A tryptophan on a helix of bacterial thioredoxin-dependent peroxiredoxin, an enzyme that reduces peroxides, is the landmark of the site considered here. Its broad ring has nonpolar neighbours, while charged side chains lie farther along the same helix.

The target sequence: MTNTTVDDRPVPLPPGTEAPEFQLPSTPDQMVSLAEFRGQPVILAFYPEDWSPVCSDQLALYQELLPEFKKFNAELVGISVDGIWSHLAFARDRNLHFPLLADFEPKGEVARTYQVYRATEGTSERALYVIDADGVVRWSYVSPVGINPGADGILRALESLVESGS

The starting design, a 69-residue minibinder: GENFKYLTEADIKELKKVFDKFLEEKGLNTEFPKEFLKEFLEEFRKNGMSYEEFLEAFFKFLEKFAEAR

Backbone model:
């Protein structure tokens, strides 16, 4: 939990909340839904926009950590309001091999449902969710948009799922 | 799916944003050449490219364009 700002940052959905369903495009040929991850943990990484230095560093770290997430049978998806082509180009240029989902039309609809939409800026917060195999939020965190939250919170949340038998 | 081989107006707007961002990262502030996109759309339609093939061709063009500057 960060203590950096108390201004406009929303409170994300808390642990114990049933994660809202969504279906978003990842490529011109593929939609990704939350429901398809039932039976395994999923990490949602909301971020403000493609191409920023902070999101580039953050997502590159998660790319490097994919084998660690796989030890927990966890999948990772990134979500921003950018469109499919921006996402495809960004992932190619940064060598990312996990899906980036386009919360593009209606703009930020999923971010709004997860309480991580920045209405003034028209972008998502930099926010993380760890959702368990039953579709329940087990950990959530909103970082200041200029601060890379890293992966420690994600990994601790995944470890807690193993300890509880989730 | 199969409609992918024809880019929408929204797709074109996104590609213009990608173009601008790519050149900005290379230190170039050149305007998007409309005739370039027209040529790419003709190549895309002509060859029936997958989105992966299109993306690869688009990036090759961006790299050559940046080198020419």
């Amino acid at each position: 939990m960060t203590n950096t700002t108390v201004d406009d940052r929303p409170v994300p959905l808390p642990p114990g909340t049933e994660a809202p369903e969504f279906q978003l495009p990842s490529t011109p040929d593929q939609m990704v839904s939350l429901a398809e991850f039932r039976g395994q943990p999923v990490i949602l990484a909301f971020y403000p926009e493609d191409w920023s230095p902070v999101c580039s560093d953050q997502l590159a770290l998660y790319q490097e950590l994919l084998p660690e997430f796989k030890k927990f049978n966890a999948e990772l998806v990134g979500i921003s309001v950018d469109g499919i082509w921006s996402h495809l180009a960004f992932a190619r240029d940064r060598n990312l091999h996990f899906p980036l989902l386009a919360d593009f039309e209606p703009k930020g609809e999923v971010a709004r449902t997860y309480q991580v939409y920045r209405a003034t800026e028209g972008t998502s917060e930099r926010a993380l969710y760890v959702i368990d195999a039953d579709g329940v939020v087990r950990w959530s965190y909103v970082s200041p948009v200029g601060i890379n939250p890293g992966a420690d919170g994600i990994l601790r949340a995944l470890e807690s799922l193993v300890e509880s038998g989730s | 799916g199969e409609n992918f081989k024809y880019l929408t107006e929204a797709d074109i707007k996104e590609l213009k944003k990608v173009f601008d961002k790519f050149l900005e990262e290379k230190g170039l502030n050149t305007e998007f050449p409309k005739e370039f996109l027209k040529e790419f759309l003709e190549e895309f339609r002509k060859n029936g490219m997958s989105y992966e093939e299109f993306l690869e061709a688009f990036f090759k063009f961006l790299e050559k364009f940046a080198e020419a500057r």

All structures and changes in binding described here are computed predictions, not measurements.

That tryptophan is the target's Trp85. In the starting model it is surrounded by binder residues: Phe4 and Leu7 in the opening loop, Asp11 and Leu15 in helix 1, and Tyr51 and Phe54 in helix 3. Helix 3 continues past target Leu88, Ala89 and Arg92, while helix 1 reaches the target's Trp51. Substitutions are always in the binder, and each variant is compared with the parent sequence, the best design up to that point.

## Variant 1

What happens when Glu14Asp/Phe54Leu trims a side chain in each of helices 1 and 3?

Result: The pair is predicted to be harmless, ranking about level, and is not carried forward. Glu14 hydrogen-bonds to the target backbone at Gly83, whereas Asp14 does so at Ile84, Trp85 and Ser86. Leu54 meets target Trp85 as Phe54 does. Binder Leu7 and Phe59 lose touch with target Trp85 and Asp93, respectively, so gains and losses may cancel.

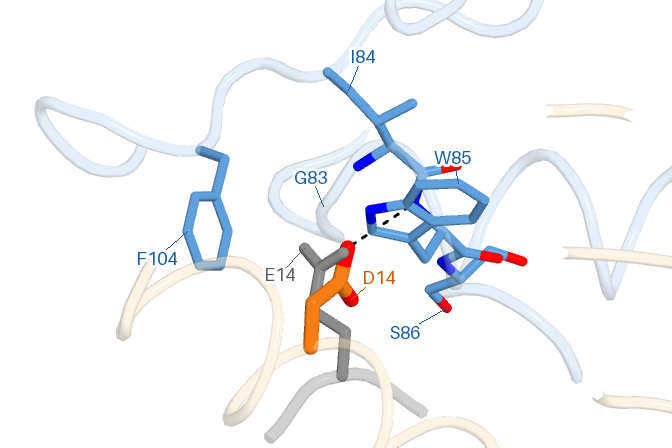
Glu14Asp near target Gly83 to Ser86, with the old side chain gray, the new one orange and target residues blue. Dashes in these pictures mark polar contacts in a single prediction; some don't hold up in repeat predictions, and the text doesn't count them.

## Variant 2

How does helix 3 respond to Phe54Ser/Glu56Ile?

Result: The variant ranks far worse and cannot be placed reliably on the target. Serine lacks the ring that Phe54 lays against target Trp85, and isoleucine cannot reproduce Glu56's salt bridge to target Arg92. Either loss could be responsible.

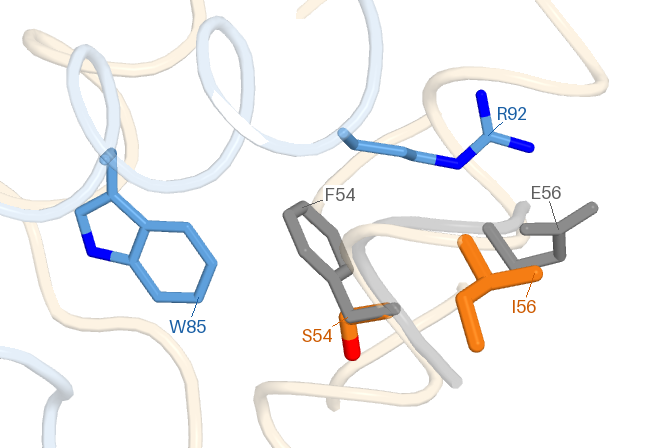
Phe54Ser/Glu56Ile laid onto the parent's pose, with target Trp85 and Arg92.

## Variant 3

What if Glu14Leu/Glu56Gln removes a negative charge from both interface helices?

Result: The predicted effect is strongly negative, and the binding geometry becomes uncertain. Leucine's side chain cannot make Glu14's hydrogen bond to target Gly83. Glutamine stays polar but offers no countercharge to target Arg92.

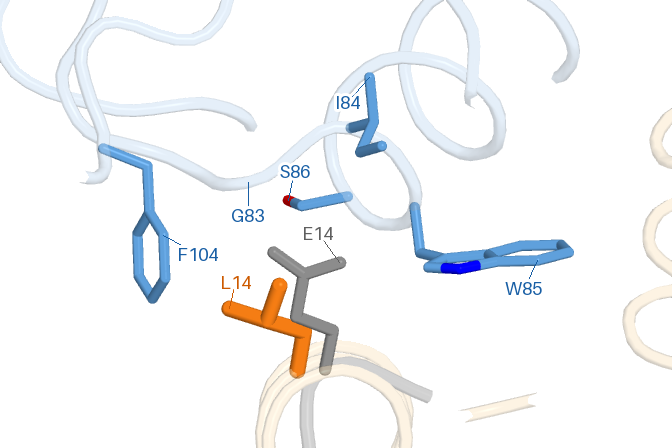
Glu14Leu beside target Gly83 to Ser86 and Phe104.

## Variant 4

And Glu56Pro, alone in helix 3?

Result: It is expected to reduce affinity greatly, and no dependable complex emerges. Proline gives up the salt bridge to target Arg92 and also lacks the backbone NH that a helix uses for hydrogen bonding. The cost may therefore reflect shape as well as charge.

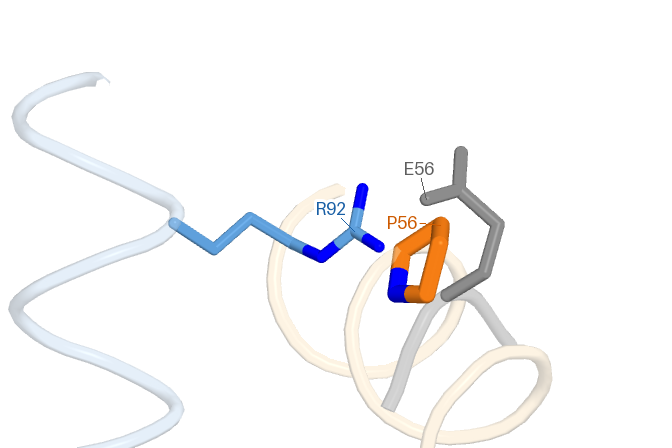
Glu56Pro with target Arg92.

## Variant 5

What does an aromatic ring do in helix 1, as Glu14Tyr?

Result: It is predicted to be very harmful, leaving the binder's placement unresolved. Glu14 meets the target backbone at Gly83, just before a helix begins. Helix starts expose NH groups that suit a carboxylate, so a bulky, neutral ring is plausibly a poor match.

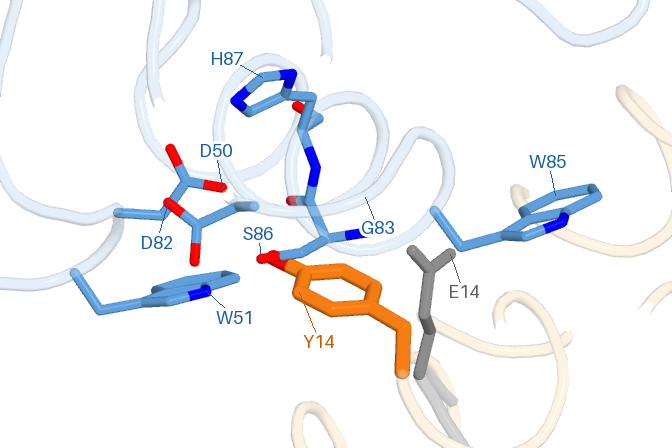
Glu14Tyr laid onto the parent's pose, near target Trp51, Asp82, Gly83, Trp85 and Ser86.

## Variant 6

Suppose Lys21Ser/Leu55Ala shortens residues in helices 1 and 3. What follows?

Result: A large drop in affinity is expected, with no settled binding mode. In the parent sequence, Lys21 lies against target Trp51, and Leu55 against target Leu88, Ala89 and Arg92. The short replacements probably cover less of these surfaces, though their effects cannot be separated.

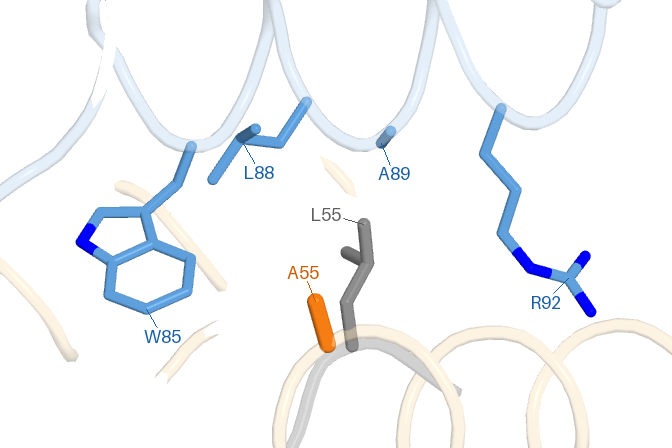
Leu55Ala facing target Trp85, Leu88, Ala89 and Arg92.

## Variant 7

How about Gly1Ala/Leu15Val, adding a carbon at the chain's start and removing one in helix 1?

Result: This ranks far worse, and its contacts cannot be trusted. Gly1 only grazes target Asp29, while Leu15 rests on target Trp85. Valine's shorter reach and weaker preference for helices could matter, but neither substitution is tested alone.

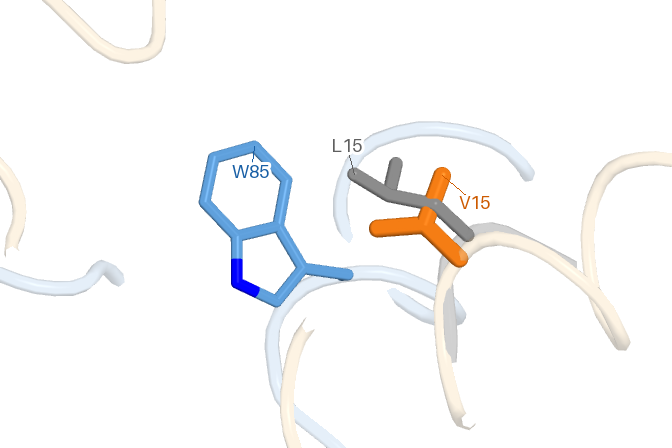
Leu15Val next to target Trp85.

## Variant 8

What comes of enlarging a helix 3 residue with Leu55Trp?

Result: The predicted effect is sharply negative, with no convincing arrangement of the two chains. Leu55 fits against target Leu88, Ala89 and Arg92. Tryptophan is also largely nonpolar, but its fused rings may be too big for that space.

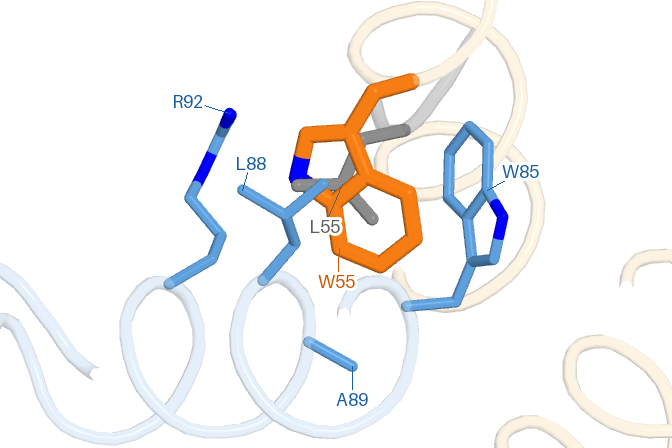
Leu55Trp among target Trp85, Leu88, Ala89 and Arg92.

## Variant 9

Where does Glu14Trp/Lys21Ile, a more hydrophobic helix 1, rank?

Result: It ranks far worse, and its position on the target is unclear. It sacrifices both the carboxylate that bonds to target Gly83 and the flexible lysine beside target Trp51. Added hydrophobicity apparently does not compensate.

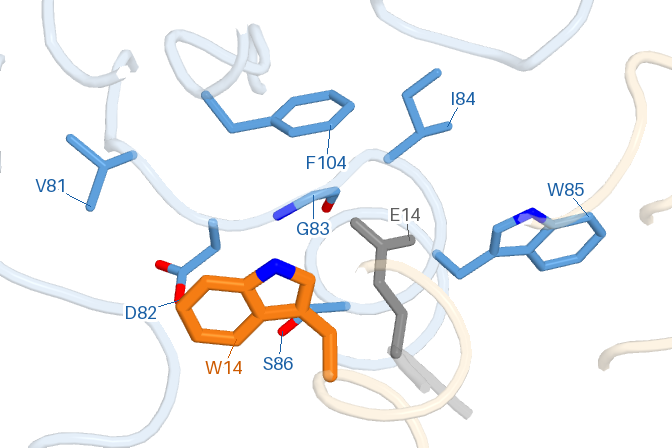
Glu14Trp with target Val81 to Ser86 and Phe104.

## Variant 10

What if an acid leaves helix 1 and another enters helix 3, as in Glu14Tyr/Phe59Asp?

Result: The pair is expected to reduce affinity severely and yields no reliable complex. Glu14Tyr is already very unfavorable alone, so the share of Phe59Asp is unknown. Phe59 covers target Ala89, Arg92 and Asp93; aspartate would cover less and might repel Asp93.

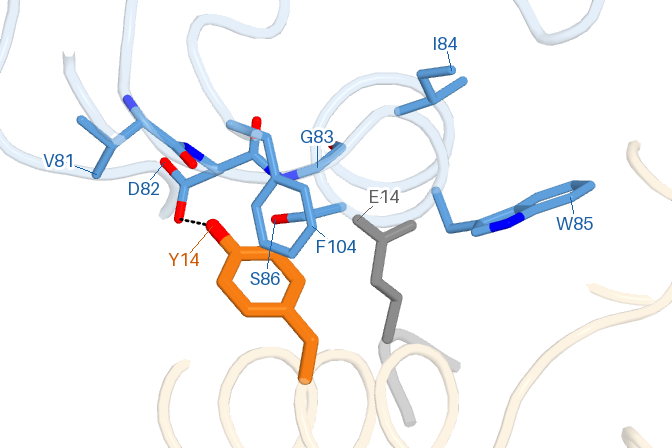
Glu14Tyr with target Val81 to Ser86 and Phe104.

## Variant 11

How does Leu55Tyr fare in helix 3?

Result: It ranks worse, without a well-defined bound structure. Tyrosine brings a ring tipped with a hydroxyl to leucine's place against target Leu88, Ala89 and Arg92. That tip may reach too far, or be buried without a hydrogen-bond partner.

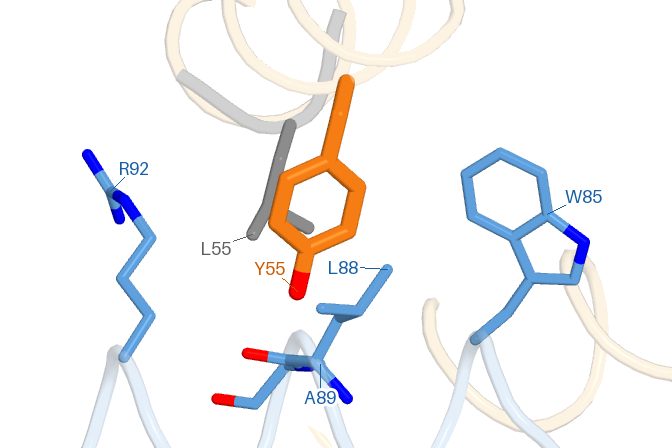
Leu55Tyr beside target Trp85, Leu88, Ala89 and Arg92.

## Variant 12

What should we expect when Asp11Leu/Lys21Asn removes two opposite charges from helix 1?

Result: The predicted effect is negative, and the new contacts are uncertain. Asp11 touches target Trp85, and Lys21 target Trp51. Leucine cannot accept a hydrogen bond from a tryptophan, and asparagine has less chain to lay along one; either could contribute.

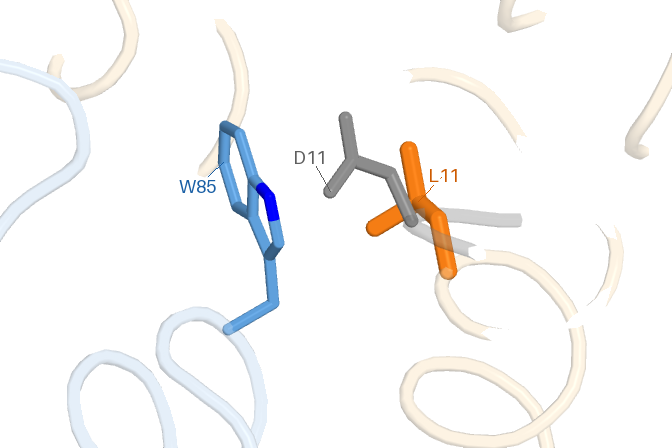
Asp11Leu near target Trp85.

## Variant 13

What does Lys26Arg, one basic residue for another in helix 1, do?

Result: It is predicted to be helpful and enters the parent sequence. Neither side chain contacts the target consistently at this stage, so the contacts do not explain the gain.

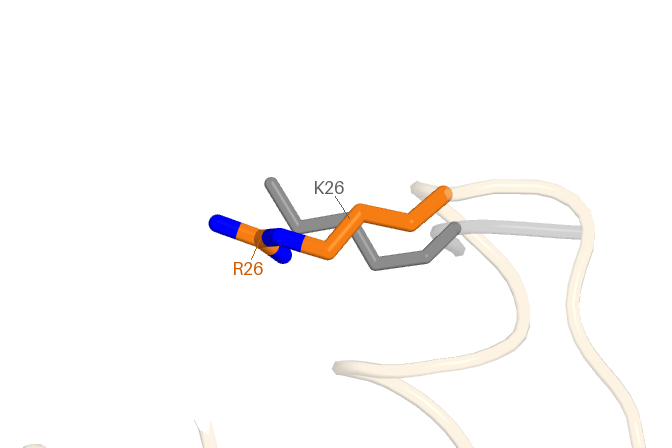
Lys26Arg, with no target residue close enough to be drawn.

## Variant 14

What follows from Glu2Pro/Lys21Glu, a proline in the opening loop and a charge reversal in helix 1?

Result: Predicted affinity falls steeply, and the binder finds no clear seat. Glu2 only brushes target Asp29, whereas Lys21 leans on target Trp51. That tryptophan follows the target's Glu49 and Asp50, which might repel a new glutamate, although the proline could also matter.

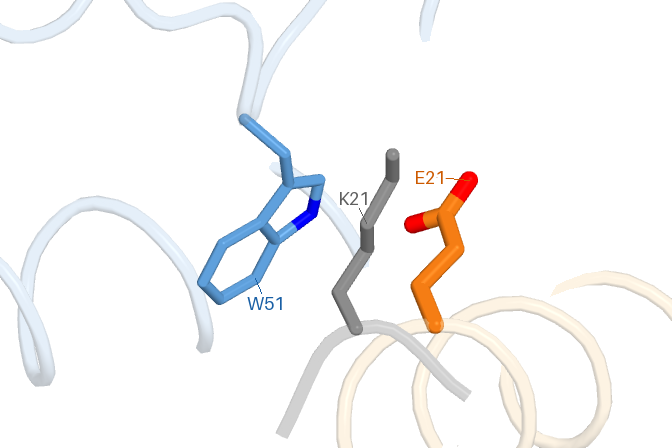
Lys21Glu beside target Trp51.

## Variant 15

How does Phe4Lys/Phe59His, making the opening loop and helix 3 more polar, compare?

Result: It ranks far worse, with the interface left in doubt. Phe4 contacts target Trp85, and Phe59 spans target Ala89, Arg92 and Asp93. Lysine and histidine are costlier to remove from water, which may disfavor both contacts.

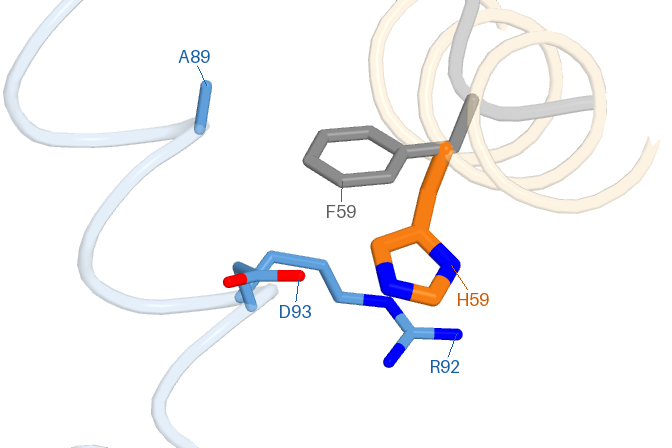
Phe59His opposite target Ala89, Arg92 and Asp93.

## Variant 16

What about Leu55Phe in helix 3?

Result: The predicted effect is about neutral, and the parent sequence stays. Phe55 keeps leucine's contacts with target Leu88, Ala89 and Arg92 and adds Trp85. Binder Glu14 gains hydrogen bonds to the backbone of target Ile84 and Trp85, but it and binder Ala10 lose contact with target Phe104. Since this ring is tolerated, tyrosine's difficulty probably lies in its hydroxyl.

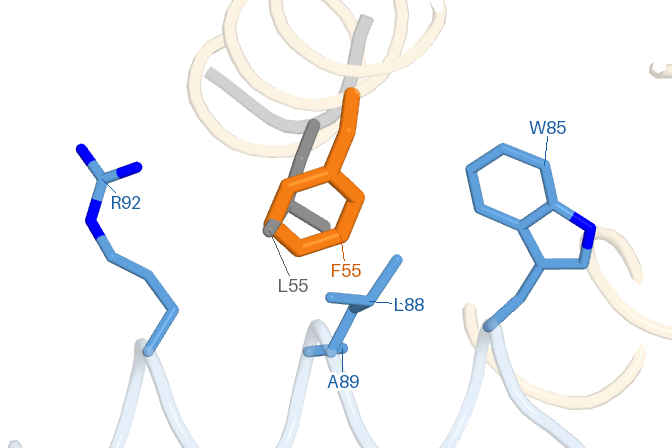
Leu55Phe among target Trp85, Leu88, Ala89 and Arg92.

## Variant 17

What happens when Ala10Phe/Val18Met adds bulk along helix 1?

Result: The pair is predicted to be highly harmful, and no trustworthy placement appears. Ala10 already touches target Phe104, and Val18 meets target Trp51 and Ala89. Larger side chains at either position may hold the helix away from the target.

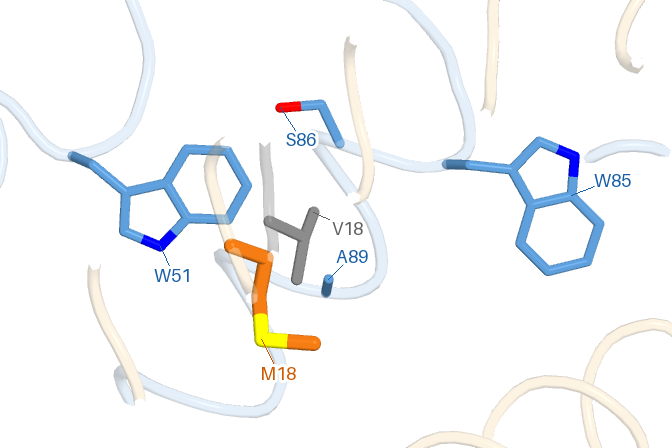
Val18Met with target Trp51, Trp85, Ser86 and Ala89.

## Variant 18

And when Tyr51Trp/Leu55Phe adds bulk along helix 3?

Result: The pair is expected to enhance affinity, and both substitutions are carried forward. The binder's Trp51 retains tyrosine's contacts with target Thr27, Pro28, Asp29 and Leu88 and adds a hydrogen bond to Asp29. It loses target Trp85, which Phe55 now reaches. Binder Glu14 again gains backbone hydrogen bonds, and binder Glu14 and Glu25 no longer sit close to the like charges of target Asp82 and Asp93. Leu55Phe alone is neutral, which points to Tyr51Trp, by itself or in concert with it.

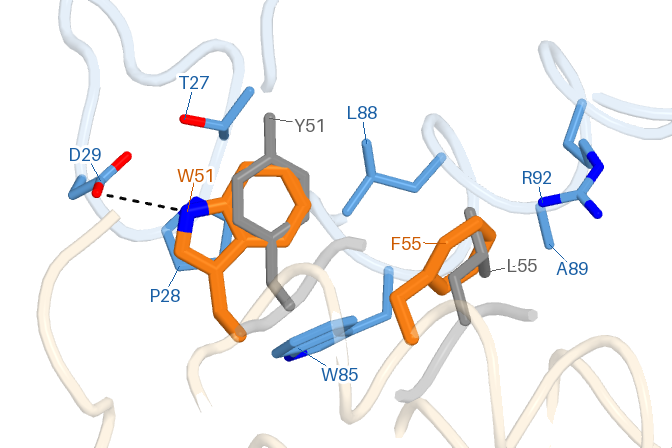
Tyr51Trp/Leu55Phe against target Thr27 to Asp29, Trp85, Leu88, Ala89 and Arg92.

## Variant 19

What is the effect of Lys5Tyr/Lys17Arg, in the opening loop and helix 1?

Result: The variant ranks better and becomes the parent sequence. Neither lysine has a lasting target contact, nor does Arg17, but Tyr5 settles against target Pro28 and Trp85, both natural partners for an aromatic ring. Binder Glu14 loses its hydrogen bond to target Gly83. The new ring contacts could contribute, but the two substitutions are not tested separately.

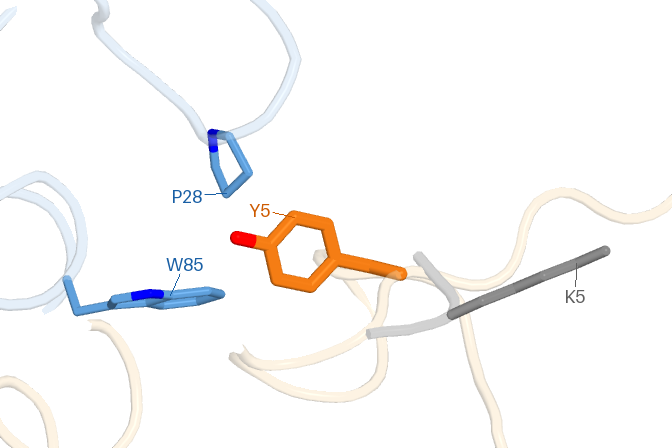
Lys5Tyr beside target Pro28 and Trp85.

## What the target wants

The best design is variant 19, which carries Lys5Tyr/Lys17Arg/Lys26Arg/Tyr51Trp/Leu55Phe. It ranks far better than the start, and its interface is predicted with confidence.

Its sequence: GENFYYLTEADIKELKRVFDKFLEERGLNTEFPKEFLKEFLEEFRKNGMSWEEFFEAFFKFLEKFAEAR

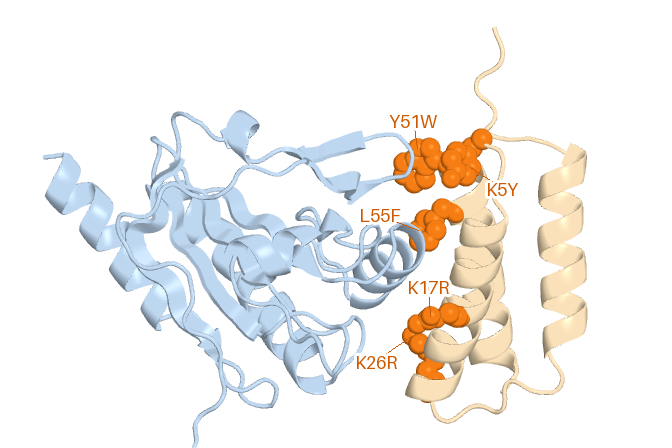
The whole final complex, with the target pale blue, the binder pale orange and side chains that differ from the start as orange spheres.

The predictions favor a largely aromatic and nonpolar enclosure for target Trp85, built from binder Tyr5, Leu15, Trp51, Phe54 and Phe55, with a hydrogen bond from Asp11. The binder's Trp51 also hydrogen-bonds to target Asp29. Along the target helix, they favor leucine or phenylalanine at binder position 55, phenylalanine at 59, and an acid at 14 to meet the backbone where that helix starts.

Around this core, the final model pairs opposite charges: binder Lys21 with target Glu49, binder Glu25 with target Arg94, and binder Glu56 with target Arg92. Binder Arg26 also pairs with target Asp93, a contact not seen when that arginine first appears.

The predictions disfavor tyrosine at binder position 14, tryptophan or tyrosine at 55, and proline at 56. Less certainly, because the evidence comes from paired substitutions, they favor keeping Leu15 and Lys21, leaving positions 10 and 18 small, and avoiding polar side chains at 54 and 59.